# An antibody Fv against a Mesorhizobium OB-fold protein

A leucine ends the modelled chain of this OB-fold domain-containing protein from Mesorhizobium, and both antibody chains gather around it. All structures and binding effects described here are computed, and none is measured.

Target: MQWVECSGNGRIYSYSVTRRGDPYAIAFVTLDEGPKMMTNIVDCPVDKIAIDQQVSVVFRDLEGVPTPMFRPSAAL

Starting design: VH: QVQLVQSGSEVKKPGASVTVSCKASGYTFILSAMHWVRQAPGQGLEWIGWIMAFDGDTNYGQKFEDRVSMTRETSISTAYMELRSLRSDDTAVYYCLTWPATPKDEAHYWGQGTLVTVSS VL: DIQMTQSPSTLSASVGDRVTITCRASQTISNYLAWYQQKPGKAPNILIYKASNLINGVPARFSGGGSGTEFTLTISGLQPDDFATYYCQQSYNDPVTFGQGTKVEIK

Backbone model:
Amino acid sequence: MQWVECSGNGRIYSYSVTRRGDPYAIAFVTLDEGPKMMTNIVDCPVDKIAIDQQVSVVFRDLEGVPTPMFRPSAAL
Amino acid sequence: QVQLVQSGSEVKKPGASVTVSCKASGYTFILSAMHWVRQAPGQGLEWIGWIMAFDGDTNYGQKFEDRVSMTRETSISTAYMELRSLRSDDTAVYYCLTWPATPKDEAHYWGQGTLVTVSS
Amino acid sequence: DIQMTQSPSTLSASVGDRVTITCRASQTISNYLAWYQQKPGKAPNILIYKASNLINGVPARFSGGGSGTEFTLTISGLQPDDFATYYCQQSYNDPVTFGQGTKVEIK
Repeated sequence: MQWVECSGNGRIYSYSVTRRGDPYAIAFVTLDEGPKMMTNIVDCPVDKIAIDQQVSVVFRDLEGVPTPMFRPSAAL
Repeated sequence: QVQLVQSGSEVKKPGASVTVSCKASGYTFILSAMHWVRQAPGQGLEWIGWIMAFDGDTNYGQKFEDRVSMTRETSISTAYMELRSLRSDDTAVYYCLTWPATPKDEAHYWGQGTLVTVSS
Repeated sequence: DIQMTQSPSTLSASVGDRVTITCRASQTISNYLAWYQQKPGKAPNILIYKASNLINGVPARFSGGGSGTEFTLTISGLQPDDFATYYCQQSYNDPVTFGQGTKVEIK
């Protein structure tokens, strides 16, 4: 799948929280278009992450590479 | 059950500012955005903008960018919308609304509305 | 900005009629379309999300259809409680935009 072909919106299918150092979450997100992708959940307290939570893509710079991550959606 | 409760009606003179509050309950406030919409008497709905409760990020409609400020206080689950430099055509009912998108509930929830009247 | 155009602006119908309200987007919005009902003096209430999904508790006589740029709200067997103004709303892109509304008058 290419980003040109999707909205960047989806729901958390599953997640795991890693608590080494600063906590972060790895998740599978089901895109609204159907496919699932593995990504990070950002801009969300890790203890508030929930299955089926509505999320949207945000690109964050990781070591010089824009990387798709997902945050709680601002959508209606 | 999700509830959005807004502050009471206000009467203002042109040039003044107004702040409308929206207290949220029944869902996790920081996981969604609060949107603001207004409806002038006898007219349709006009979107003003949103604030993301988690970090306070905002997106305002271009018409409002230089006059609106949205803030929130997460400790009391309350969002605020300030509209400055009021004109008579800002007279409207102002609504807050959100989509918590919780499991089993896809509803959008609206506050009861706050009438702001701008008259000399 | 994505313009949402509803038709008709006003319709009159009798109890029991089937009525259809249309909403056209100025560009594709996929299925990111909601329908609202608003009664005088009250906030809007959502009826349908993502074009065709009925909100829990909304009577089954309401249905939504369409995708892309053309959408419909159908009320099958109009009831007196359905006197209201109906709005479509897209959430594909900011700014969020609404149709201008359709007033349903029951005769």

H: and L: mark the binder's heavy and light chains, and residues without a prefix belong to the target. Numbering runs sequentially along each chain, not by an antibody scheme. Each mutant is made from, and compared with, the reference: the best design up to that point.

## 1. H:p.Thr28Ile and H:p.Phe54Ile

The model says that H:p.Thr28Ile with H:p.Phe54Ile likely diminishes binding. In CDR-H1, H:Thr28 rests against Lys48, whereas isoleucine finds no lasting partner. In CDR-H2, H:Phe54 covers Asp43, Cys44 and Pro45, and the smaller isoleucine reaches only Cys44 and Pro45. H:Met52 gains contact with Ser73, but either loss could outweigh that. The starting design remains the reference.

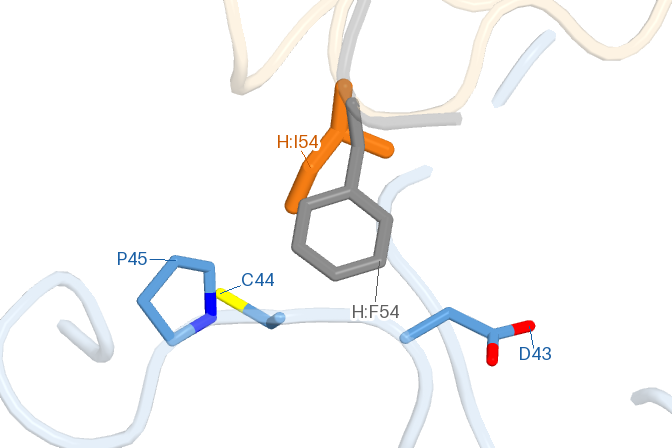
H:p.Phe54Ile beside Asp43, Cys44 and Pro45, with the old side chain gray, the new one orange and target residues blue. In every panel, a dashed line is a polar contact in that particular model; the text goes by what most predictions agree on, which may be fewer bonds.

## 2. H:p.Trp99Arg

With H:p.Trp99Arg, predicted binding is enhanced. The CDR-H3 tryptophan lies against Gln54, Ala75 and Leu76. Arginine keeps the Leu76 contact and hydrogen-bonds to Gln54 and the Ala75 backbone, while H:Glu106 also bonds to Gln54. A flexible stem ending in hydrogen-bond donors plausibly suits this partly polar surface better than a rigid ring. This mutant becomes the reference.

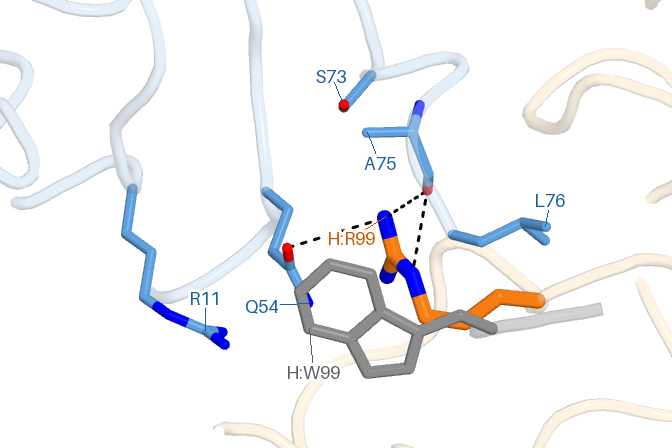
H:p.Trp99Arg among Arg11, Gln54, Ser73, Ala75 and Leu76.

## 3. L:p.Ser91Thr

If the binder carries L:p.Ser91Thr, it is expected to bind about as strongly. Both CDR-L3 side chains have a hydroxyl, and both residues touch Leu76 and hydrogen-bond to its backbone, so the extra methyl seems merely tolerated. Elsewhere, H:Met52 picks up Ser73 and H:Ile30 lets go of Pro45. The reference keeps serine.

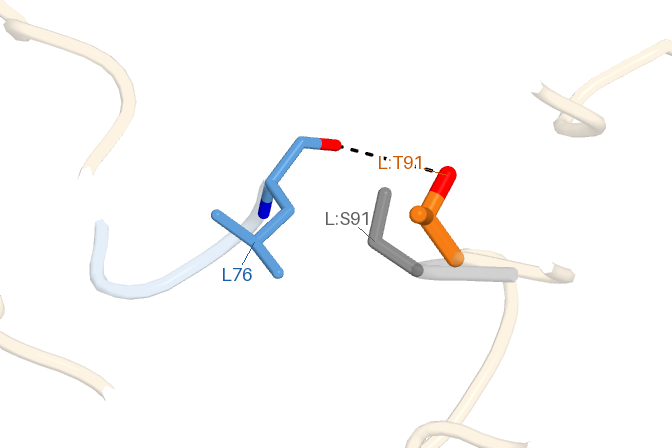
L:p.Ser91Thr next to Leu76.

## 4. H:p.Ile30Val

According to the model, H:p.Ile30Val likely has little effect on binding. The CDR-H1 isoleucine leans on Pro45, which the shorter valine only grazes. That hydrophobic contact apparently contributes little, and the reference is unchanged.

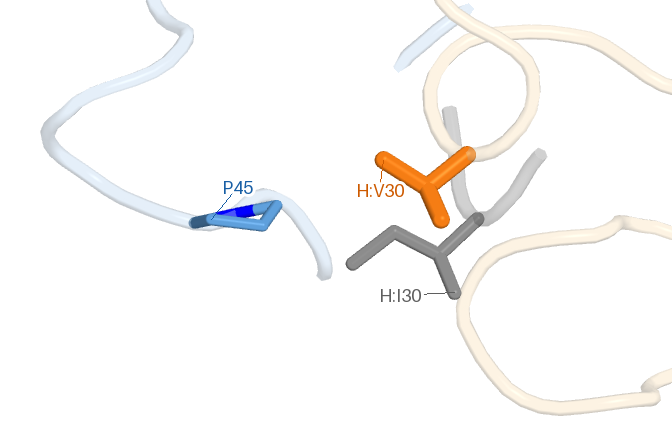
H:p.Ile30Val near Pro45.

## 5. H:p.Ala101Gly

In mutant H:p.Ala101Gly, computed binding is enhanced. Alanine and glycine each only brush Gln53 here, and the hydrogen bonds from H:Arg99 and H:Glu106 to Gln54 disappear, so the contacts do not explain the gain. Glycine may let CDR-H3 adopt a more comfortable backbone shape. It is carried forward with H:Arg99.

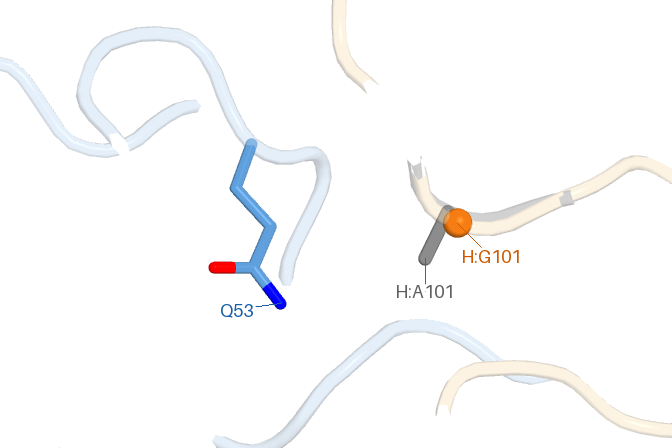
H:p.Ala101Gly near Gln53.

## 6. H:p.Ala33Leu

Given H:p.Ala33Leu, the binder is predicted to bind far less strongly. The CDR-H1 alanine sits against Ala74, but leucine meets Ser73 instead. H:His35 loses its hydrogen bond to the Ala74 backbone, H:Trp50 loses Ala74, and H:Leu31 moves from Lys48 to Pro72. The added bulk seems to displace the target's tail, and new Arg71 contacts from H:Met52 and H:Asp55 do not compensate. Alanine stays.

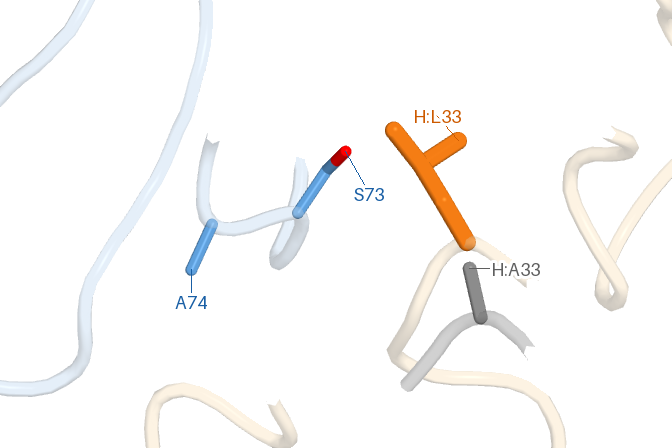
H:p.Ala33Leu beside Ser73 and Ala74.

## 7. H:p.Asp57Phe and H:p.Arg99Tyr

The model suggests that H:p.Asp57Phe with H:p.Arg99Tyr diminishes binding. Phenylalanine gives up the CDR-H2 aspartate's salt bridge to Arg71 and finds no stable contact. Tyrosine still touches Gln54 and Leu76 and hydrogen-bonds to Arg11 and Gln54, but lacks arginine's bond to the Ala75 backbone. H:Pro103 also leaves Ala50 and Gln53. The cost cannot be assigned to one replacement, and neither is kept.

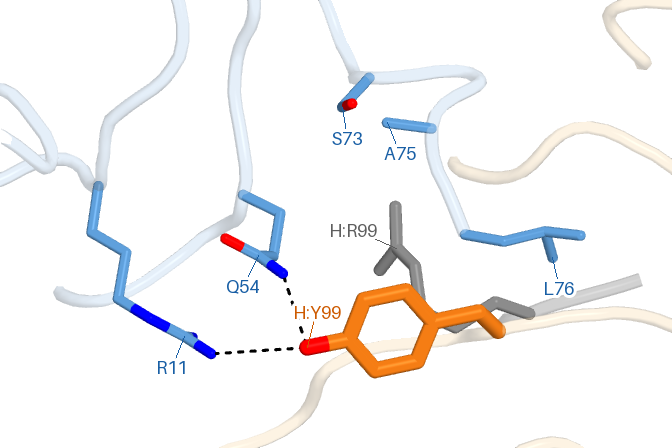
H:p.Arg99Tyr among Arg11, Gln54, Ser73, Ala75 and Leu76.

## 8. H:p.Asp57Glu and L:p.Gln89Met

With H:p.Asp57Glu and L:p.Gln89Met, modelled binding is enhanced. Glutamate preserves the salt bridge to Arg71, and H:Asp55 now joins in. In CDR-L3, glutamine hardly reaches Leu76, whereas methionine settles against it as L:Val96 loses contact. A longer acid could serve Arg71 better, and a nonpolar neighbour should suit leucine, but their shares cannot be separated. Both enter the reference.

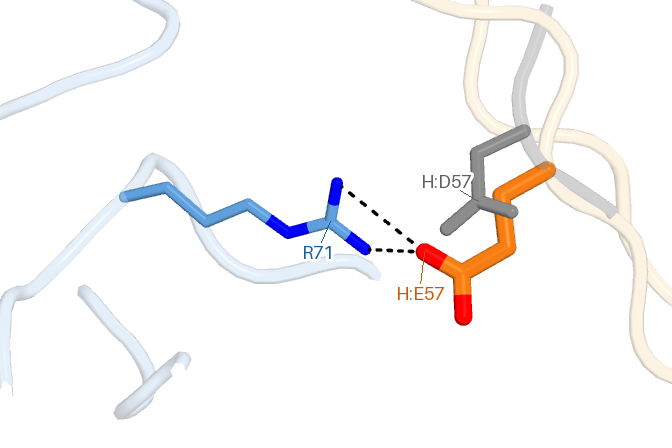
H:p.Asp57Glu with Arg71.

## 9. H:p.Phe54Trp

If edited by H:p.Phe54Trp, the binder is expected to bind less strongly. Phenylalanine touches only Asp43 in this reference, while tryptophan spans Asp43, Cys44 and Pro45 and hydrogen-bonds to the Asp43 backbone. H:Leu31 gains Gln53 and H:Arg99 bonds to Gln54, but H:Pro103 leaves Ala50 and Gln53. The larger ring may buy local contact at the expense of the CDR-H3 fit. Phenylalanine is retained.

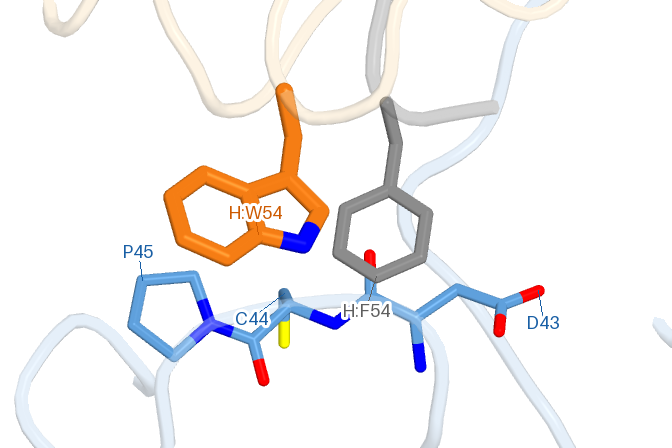
H:p.Phe54Trp beside Asp43, Cys44 and Pro45.

## 10. H:p.Ala33Pro

By the model's account, H:p.Ala33Pro likely diminishes binding. Proline touches Ala74 as alanine does, and only the packing of H:Arg99 against Gln54 is lost, so contacts explain little. Proline's compactness may spare it the larger penalty seen with leucine, while its ring and missing amide hydrogen could strain the backbone. The reference stands.

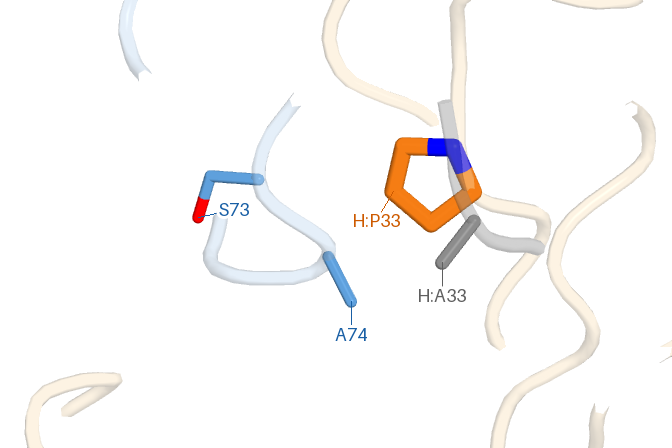
H:p.Ala33Pro beside Ser73 and Ala74.

## 11. H:p.Leu31Phe and H:p.Gly101Ser

In the mutant with H:p.Leu31Phe and H:p.Gly101Ser, predicted binding is greatly diminished. Phenylalanine keeps the CDR-H1 leucine's contact with Lys48 and adds Gln53. In the current reference, the H:Gly101 backbone hydrogen-bonds to Gln53, but serine only skims Arg11, Gln53 and Gln54, and H:Pro103 loses Gln53 too. A side chain at H:101 may be unwelcome, as the alanine comparison suggests, though the new ring could equally crowd Gln53. Both are dropped.

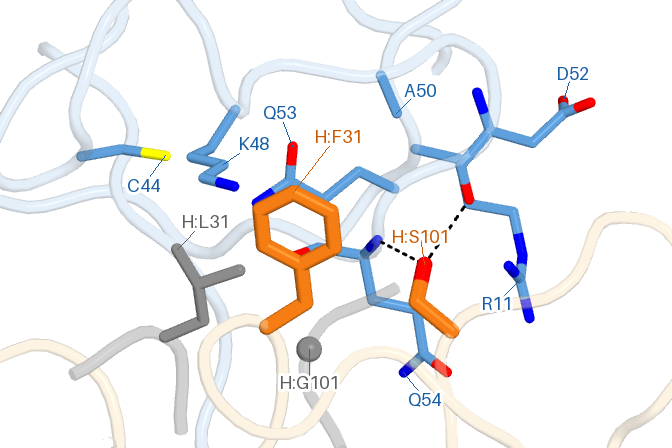
H:p.Leu31Phe and H:p.Gly101Ser with nearby target residues, including Arg11, Lys48, Gln53 and Gln54.

## 12. L:p.Tyr32Phe

With L:p.Tyr32Phe, the binder is predicted to bind about as strongly. The CDR-L1 tyrosine touches and hydrogen-bonds to the target's Asp32. Without the hydroxyl, the ring makes only glancing contact with Asp32 and Gln54. The bond seems dispensable, perhaps because water can satisfy the aspartate instead. The reference keeps tyrosine.

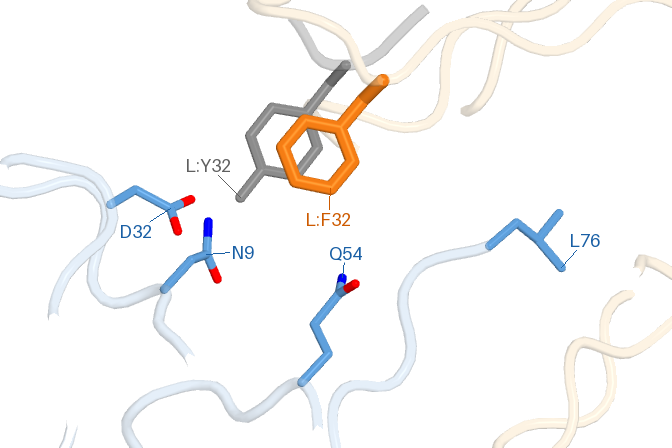
L:p.Tyr32Phe among the target's Asn9, Asp32, Gln54 and Leu76.

## 13. H:p.Ala33Met

The model indicates that H:p.Ala33Met greatly diminishes binding. Methionine gives up alanine's contact with Ala74 and scarcely meets Ser73. As with leucine, the H:His35 hydrogen bond and H:Trp50 contact to Ala74 vanish. H:Met52 also loses Ala74, and H:Arg99 approaches the like-charged Arg11. Even a flexible side chain appears too large for this space, and alanine stays.

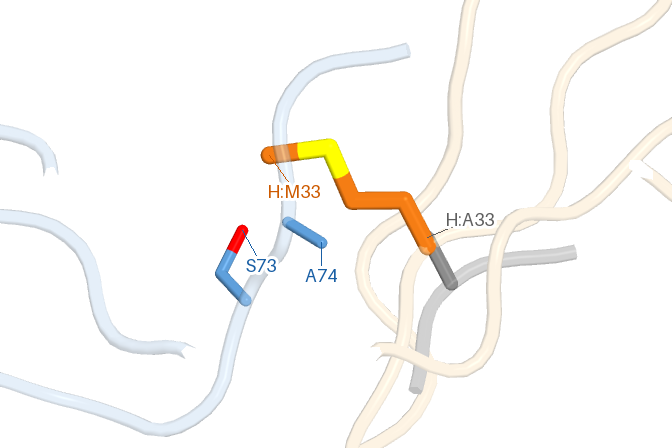
H:p.Ala33Met beside Ser73 and Ala74.

## 14. H:p.Asp55Gln

For mutant H:p.Asp55Gln, computed binding is diminished. The CDR-H2 aspartate forms a salt bridge with Arg71 while lying close to the like-charged Asp43. Glutamine swaps that repulsion for packing and a hydrogen bond with Asp43, but forfeits the bridge. H:Thr28 regains Lys48 and H:Pro103 loses Gln53. Attraction to Arg71 seems worth more than relief at Asp43, and aspartate is retained.

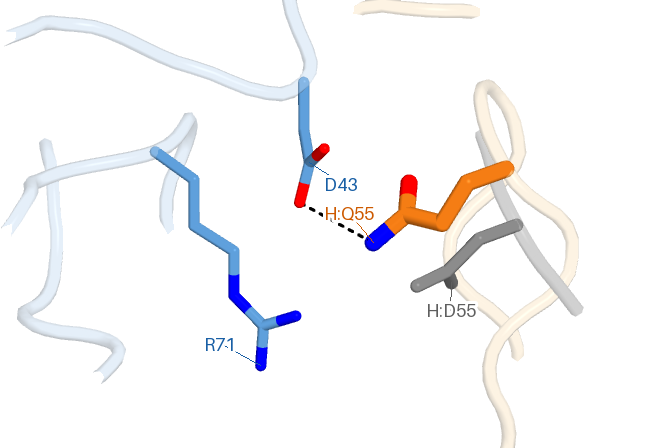
H:p.Asp55Gln with Asp43 and Arg71.

## 15. H:p.Leu97His

If the binder takes H:p.Leu97His, it is expected to bind far less strongly. Both residues contact Leu76 from the base of CDR-H3, but a polar imidazole is probably a poor partner for an enclosed leucine. The loop's other contacts also shift: H:Arg99 and H:Glu106 hydrogen-bond to Gln54, while H:Pro103 leaves Ala50 and Gln53. The reference is unchanged.

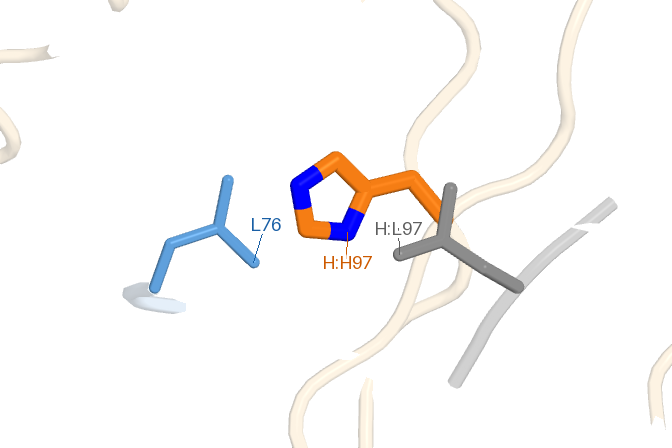
H:p.Leu97His next to Leu76.

## The resulting design

The best design is mutant 8, which carries H:p.Asp57Glu, H:p.Trp99Arg, H:p.Ala101Gly and L:p.Gln89Met. It is predicted to bind far better than the starting design, with moderate confidence in the modelled interface.

Final design: VH: QVQLVQSGSEVKKPGASVTVSCKASGYTFILSAMHWVRQAPGQGLEWIGWIMAFDGETNYGQKFEDRVSMTRETSISTAYMELRSLRSDDTAVYYCLTRPGTPKDEAHYWGQGTLVTVSS VL: DIQMTQSPSTLSASVGDRVTITCRASQTISNYLAWYQQKPGKAPNILIYKASNLINGVPARFSGGGSGTEFTLTISGLQPDDFATYYCMQSYNDPVTFGQGTKVEIK

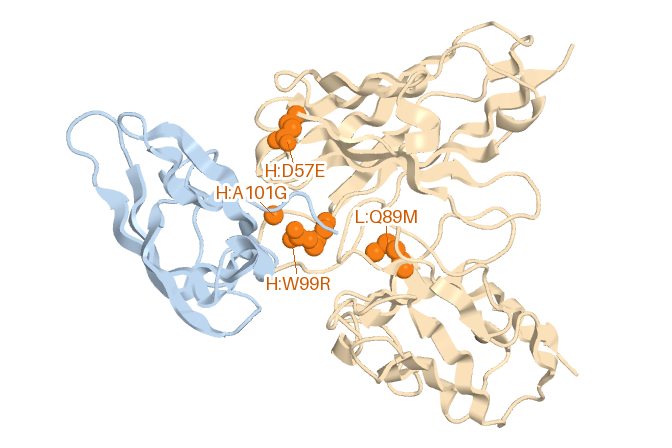
The final complex, with the target pale blue, the binder pale orange and side chains that differ from the start as orange spheres.

## What this target wants

The predictions favor a close fit around the tail from Ala74 to Leu76. Leu76 sits best with nonpolar neighbours: leucine rather than histidine at H:97, and possibly methionine at L:89, which is tested only in a pair. Its backbone accepts either serine or threonine at L:91 as a partner. Ala74 calls for alanine at H:33, leaving room for H:His35 and H:Trp50. Proline there is unfavorable, and leucine and methionine much more so.

Beside the tail, the predictions favor arginine at H:99 to reach the Ala75 backbone, glycine at H:101 near Gln53, and acids facing Arg71 at H:55 and probably H:57. Phenylalanine is the best-supported choice at H:54, while the Pro45 contact of H:30 and the hydroxyl of L:32 appear optional. Avoid bulk near Ala74, a polar ring at H:97 and removal of the charge facing Arg71. Be wary, too, of added contacts that come with H:Pro103 leaving Gln53, a change shared by several mutants with weaker predicted binding.